# A nanobody interface on a Brevibacterium helix-turn-helix protein

The surface covered by the nanobody combines the face of a helix, a short strand and neighbouring loops, with both hydrophobic and charged side chains. It belongs to a helix-turn-helix domain-containing protein from Brevibacterium, of which the sequence here may be one domain. All structures and binding outcomes below are computed predictions, not experimental measurements.

Target: MTMTAAQFRAAYSYLGFSLTDFAATLGVKTNTARAWDKGRNAAPSGVAEEIEGFLDETDTAVDYLVHHYETHPAEWPMEIPRTPEDLHDSIPDMRLSFLPSLDWWKHVGIRVCRRVPGLTLEWG

Starting nanobody: EVQLQASGGGLVQAGGSLRLSCAASRSLSSFYSIGWYRQAPGKQRELVASIVLGVLILYPDSVKGRFAISRDNAENTVYLQMNSLKPEDTAVYYCNTEEGIDREFWGQGTQVTVSS

Residues are numbered sequentially along each chain, not by an antibody scheme. Every mutation is in the binder, and each step modifies the best design so far.

## CDR1 and the target's loops

The first step puts glutamate in place of Leu28, which has no steady contact, and tyrosine in place of Gly54, which grazes target Ile91. This binder should bind far less avidly than the starting design. No reliable pose emerges; the CDR2 turn may need glycine's smallness or flexibility, though either mutation could be responsible.

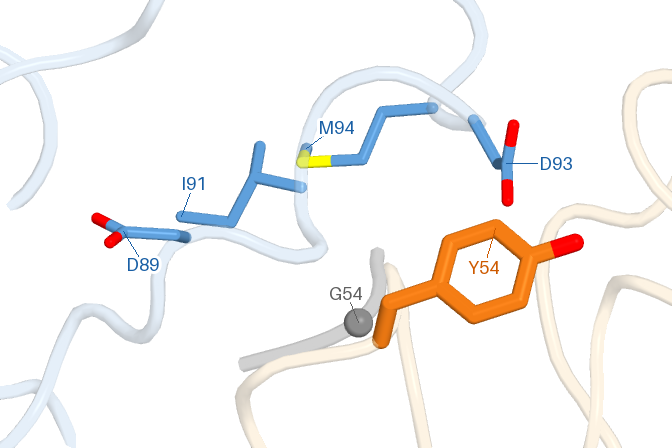
Tyrosine in place of Gly54 near target Ile91, Asp93 and Met94, with the old residue gray, the new orange and the target blue. Throughout, dashed lines are the polar contacts of just the one model drawn; only those that persist from model to model count as bonds in the text.

Next come serine in place of Phe31, which brushes target Met94 and Arg95, and tyrosine in place of Asp102, which brushes target His67. Predicted binding stays about level, and the starting design is retained. Ser31 forms a backbone hydrogen bond with target Arg95, but binder Val52 and Leu56 lose packing, so gains and losses may cancel.

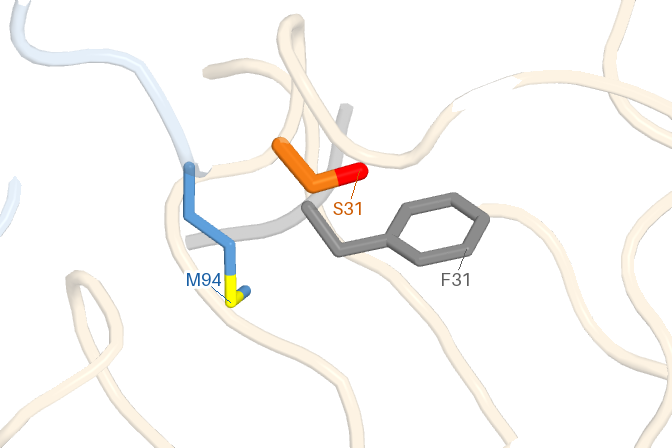
Serine in place of Phe31, beside target Met94.

## CDR2 and the surface around target Glu75

The third step places arginine in place of Ile57, which grazes target Glu79, and lysine in place of Leu58, which rests against target Glu75. Carrying both, the nanobody is predicted to be a stronger binder, and it becomes the best design so far. Arg57 forms a salt bridge with target Asp89 and a hydrogen bond with His88. Lys58 pairs with target Glu79 and hydrogen-bonds to the backbone of Glu75, Trp76 and Pro77. Positive charge plausibly suits this acidic edge, although the two contributions cannot be separated.

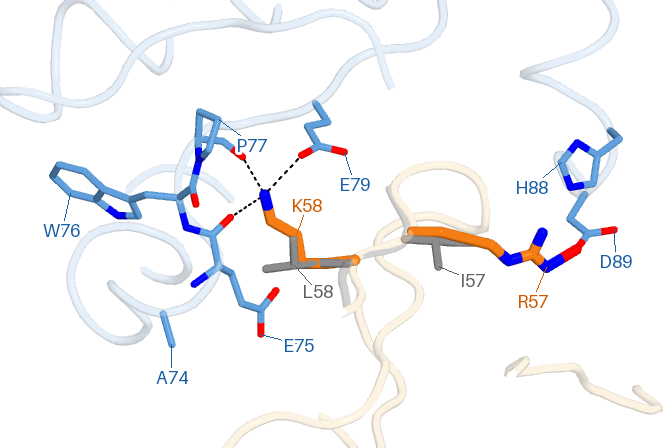
Arginine in place of Ile57 and lysine in place of Leu58, with target Glu75, Glu79, His88 and Asp89.

Asparagine in place of Ser33 and threonine in place of Ser50 alter hydrogen-bond partners of target Tyr64 and Glu75, respectively. Predicted binding suffers. Asn33 keeps its bond, while Thr50 makes no steady contact and CDR2 packing shifts, perhaps because the added methyl group fits poorly.

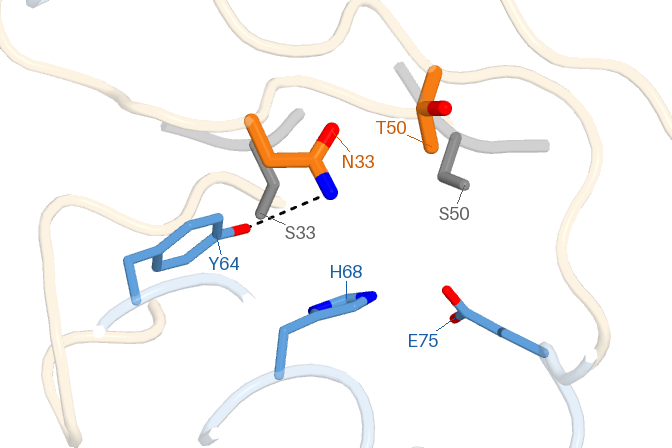
Asparagine in place of Ser33 and threonine in place of Ser50, with target Tyr64, His68 and Glu75.

Arginine in place of Lys58 changes the residue linking target Glu79 to the nearby backbone, and comes with threonine in place of Arg103, which has no steady contact. The binder should bind less avidly than the best design so far. Arg58 keeps the salt bridge but loses the bond to target Pro77, suggesting that shape matters as well as charge, though Thr103 may contribute.

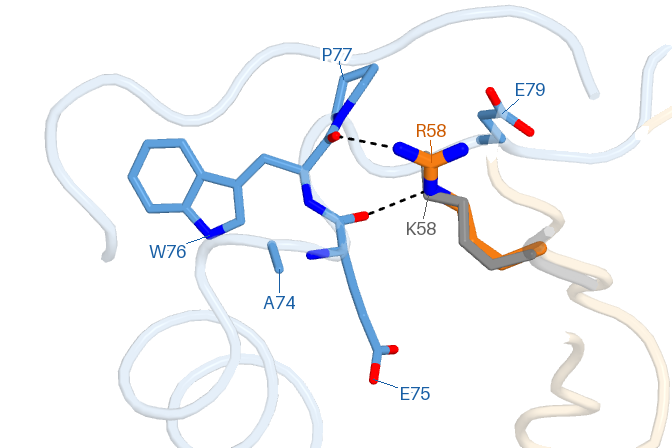
Arginine in place of Lys58, with target Glu75, Trp76, Pro77 and Glu79.

## The CDR2 tip and its CDR1 neighbours

The sixth step introduces alanine in place of Leu53, which packs against target Leu65 and Trp105, and leucine in place of Arg57, the partner of target His88 and Asp89. Predicted binding moves sharply downward. The complex cannot be modelled with confidence, possibly because a hydrophobic anchor and a salt bridge are removed together.

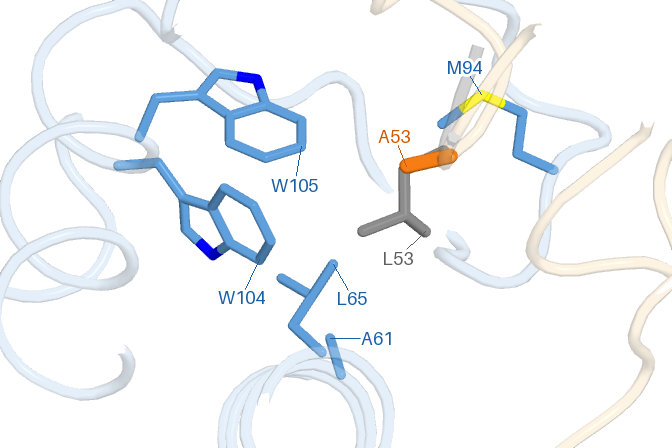
Alanine in place of Leu53, laid onto the earlier design's pose near target Leu65 and Trp105.

Asparagine in place of Ser33, the partner of target Tyr64, returns with alanine in place of Val55, which contacts target Pro81, Leu87 and Trp105. The variant is predicted to bind much as the best design so far does, and is not kept. Asn33 retains its bond, while Ala55 meets target Pro100 and bonds to the His88 backbone, which may offset lost packing. This tolerance points toward Thr50 in the fourth step, although the Ser50 hydrogen bond also disappears here without evident cost.

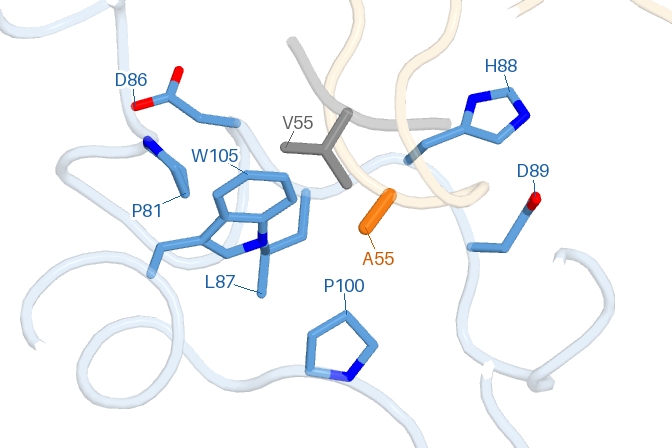
Alanine in place of Val55, among target Pro81, Leu87, His88, Pro100 and Trp105.

The eighth step sets leucine in place of Phe31, which lightly touches target Arg95, and leucine in place of Ile34, which has no steady contact. Predicted binding improves, and both mutations are carried forward. Neither gains a contact, and binder Glu98 loses its bond to target His72, so the contacts do not explain the result. An effect on the shape of CDR1 is possible.

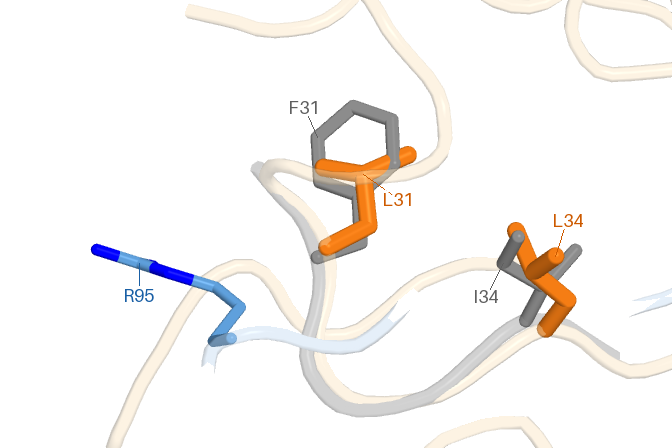
Leucine in place of both Phe31 and Ile34, with target Arg95.

Valine in place of Tyr32, which lies against target Tyr64 and Arg95, is combined with phenylalanine in place of Leu56, which meets target Met78, Ile80 and Trp105. This binder should bind far less avidly than the best design so far. Val32 no longer reaches Arg95, Phe56 loses Met78, and binder Lys58 loses its salt bridge. The smaller residue may leave a gap while the larger displaces CDR2.

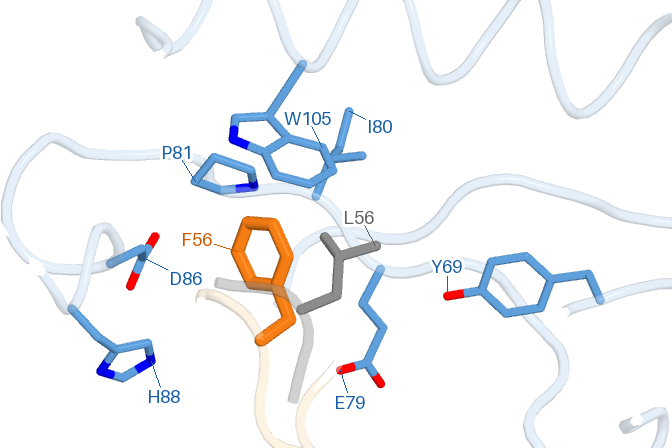
Phenylalanine in place of Leu56, with target Glu79, Ile80, Pro81 and Trp105.

## The loops around target Asp93 and Met94

The tenth step uses proline in place of Ser29, which skims target Asp93, Met94 and Arg95, and asparagine in place of Asp102, which hydrogen-bonds to target His67. Predicted binding shows no clear change, and neither is adopted. Pro29 remains peripheral and Asn102 makes a backbone hydrogen bond with His67, so neither original side chain seems essential.

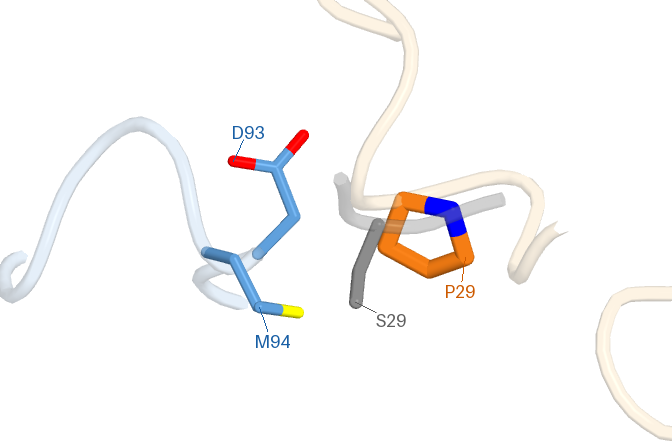
Proline in place of Ser29, beside target Asp93 and Met94.

Histidine in place of Ser50, which bonds to target Glu75, accompanies valine in place of Gly54, which grazes target Asp89 and Met94. With these, the nanobody is predicted to be a much weaker binder. Its placement is uncertain; both mutations add bulk where there may be little room.

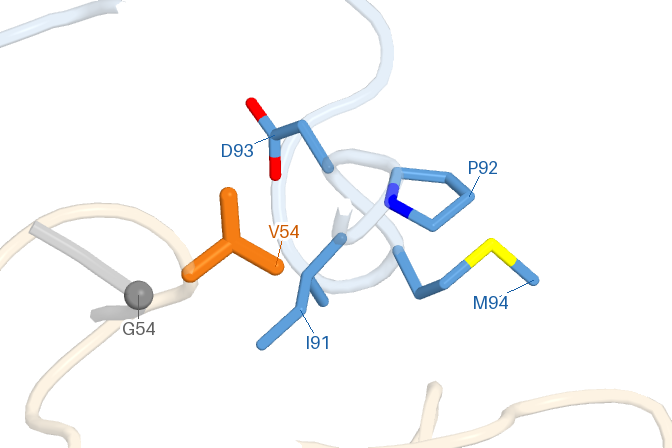
Valine in place of Gly54, near target Ile91, Pro92, Asp93 and Met94.

Proline in place of Leu53 alters the contact with target Leu65 and Trp105, and threonine in place of Lys58 alters that with target Glu79 and the adjacent backbone. Predicted binding suffers severely. No dependable pose is found. Proline could distort the turn, and threonine has neither lysine's reach nor its charge.

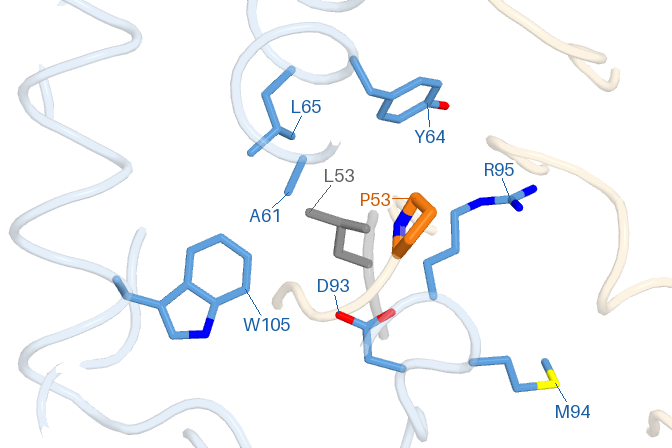
Proline in place of Leu53, with target Tyr64, Leu65 and Trp105.

Next are lysine in place of Gly54, lightly touching target Asp89 and Met94, and leucine in place of Val55, packed against target Pro81, Leu87 and Trp105. The binder should bind far less avidly than the best design so far. Lys54 gains a salt bridge with target Asp93, but Leu55 retains only Trp105 and binder Leu56 loses target Met78. The new charge pair apparently cannot compensate for disturbed packing.

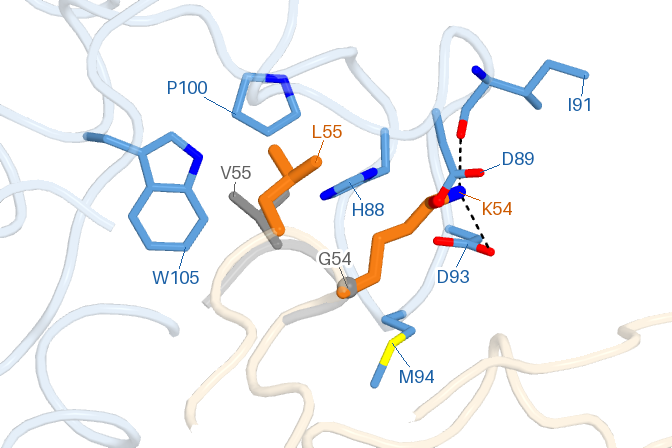
Lysine in place of Gly54 and leucine in place of Val55, with target Asp93, Met94 and Trp105.

## CDR3 and the base of CDR2

Asparagine in place of Lys58, the partner of target Glu79 and the nearby backbone, is paired with tryptophan in place of Glu98, which hydrogen-bonds to target Tyr64 and His68. Predicted binding falls steeply. The model gives no trustworthy complex, perhaps because two polar anchors are lost at once.

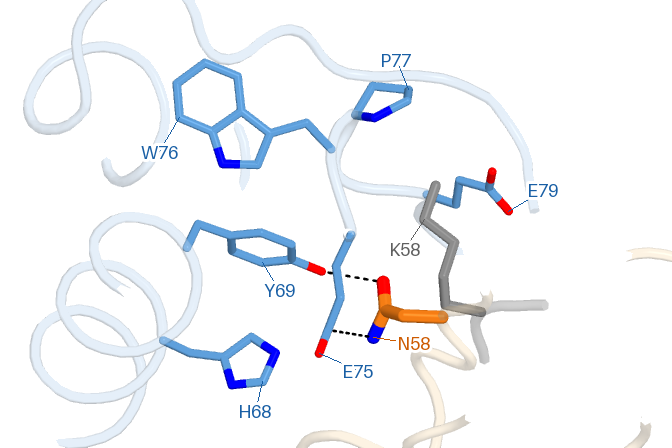
Asparagine in place of Lys58, with target Glu75, Trp76, Pro77 and Glu79.

Tryptophan in place of Glu98, again replacing the partner of target Tyr64 and His68, now comes with asparagine in place of Ser30, which makes a backbone hydrogen bond with target Arg95. The result is predicted to be a much weaker binder. Asn30 preserves that bond. Trp98 packs against target Tyr64, His67 and His72 and bonds to His72, yet loses both of glutamate's hydrogen bonds, the likelier source of the decline.

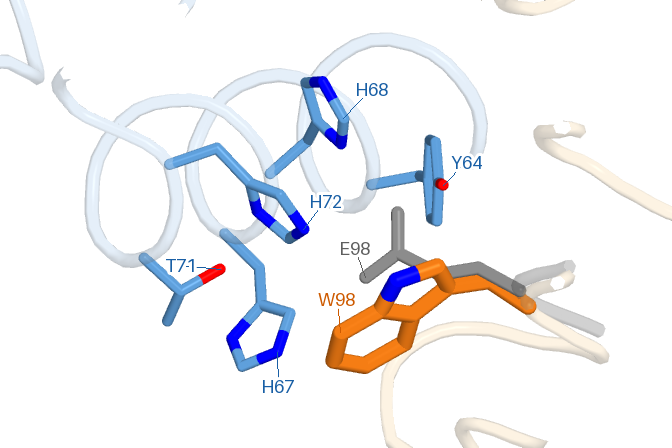
Tryptophan in place of Glu98, with target Tyr64, His67, His68 and His72.

Threonine in place of Arg57 and tyrosine in place of Lys58 change the salt-bridge partners of target Asp89 and Glu79. Predicted binding suffers. Thr57 makes no steady contact, while Tyr58 rests on target Glu75 and bonds to the Ala74 backbone. Both salt bridges vanish, as does the bond from binder Glu98 to target His68, supporting the inference that this edge favors positive charge.

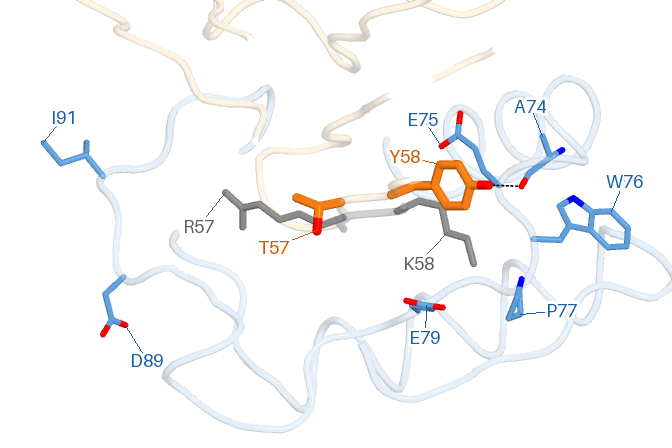
Threonine in place of Arg57 and tyrosine in place of Lys58, with target Ala74, Glu75, Glu79 and Asp89.

## What the target asks of a binder

The best design overall comes from the eighth step and carries Leu31, Leu34, Arg57 and Lys58. It is predicted to bind far better than the starting nanobody, with a confidently modelled interface.

Final nanobody: EVQLQASGGGLVQAGGSLRLSCAASRSLSSLYSLGWYRQAPGKQRELVASIVLGVLRKYPDSVKGRFAISRDNAENTVYLQMNSLKPEDTAVYYCNTEEGIDREFWGQGTQVTVSS

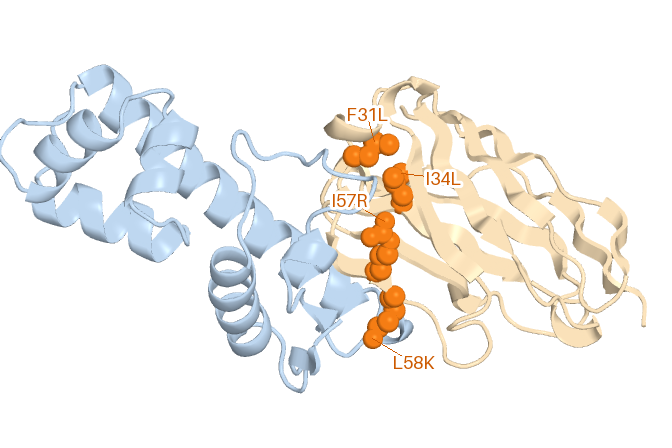
The whole final complex, with the target pale blue, the binder pale orange and side chains that differ from the start as orange spheres.

The predictions favor aliphatic side chains at binder positions 53, 55 and 56, around target Trp105 and its hydrophobic neighbours, with alanine apparently tolerated at 55. Beside them, they favor Arg57 against target Asp89, and Lys58 against target Glu79 and the Glu75 to Pro77 backbone. On the helix, binder Glu98 supplies hydrogen bonds to target Tyr64 and His68, while binder Tyr32 spans target Tyr64 and Arg95. The leucine pair at binder positions 31 and 34 is favored for unclear reasons, and positions 29 and 102 appear permissive.

The predictions disfavor designs that replace Gly54, Leu53 or Lys58, enlarge positions 50, 55 or 56, shrink Tyr32, or put tryptophan at 98. Because every mutation was tested with a partner, these preferences remain inferences, best supported where they recur across steps.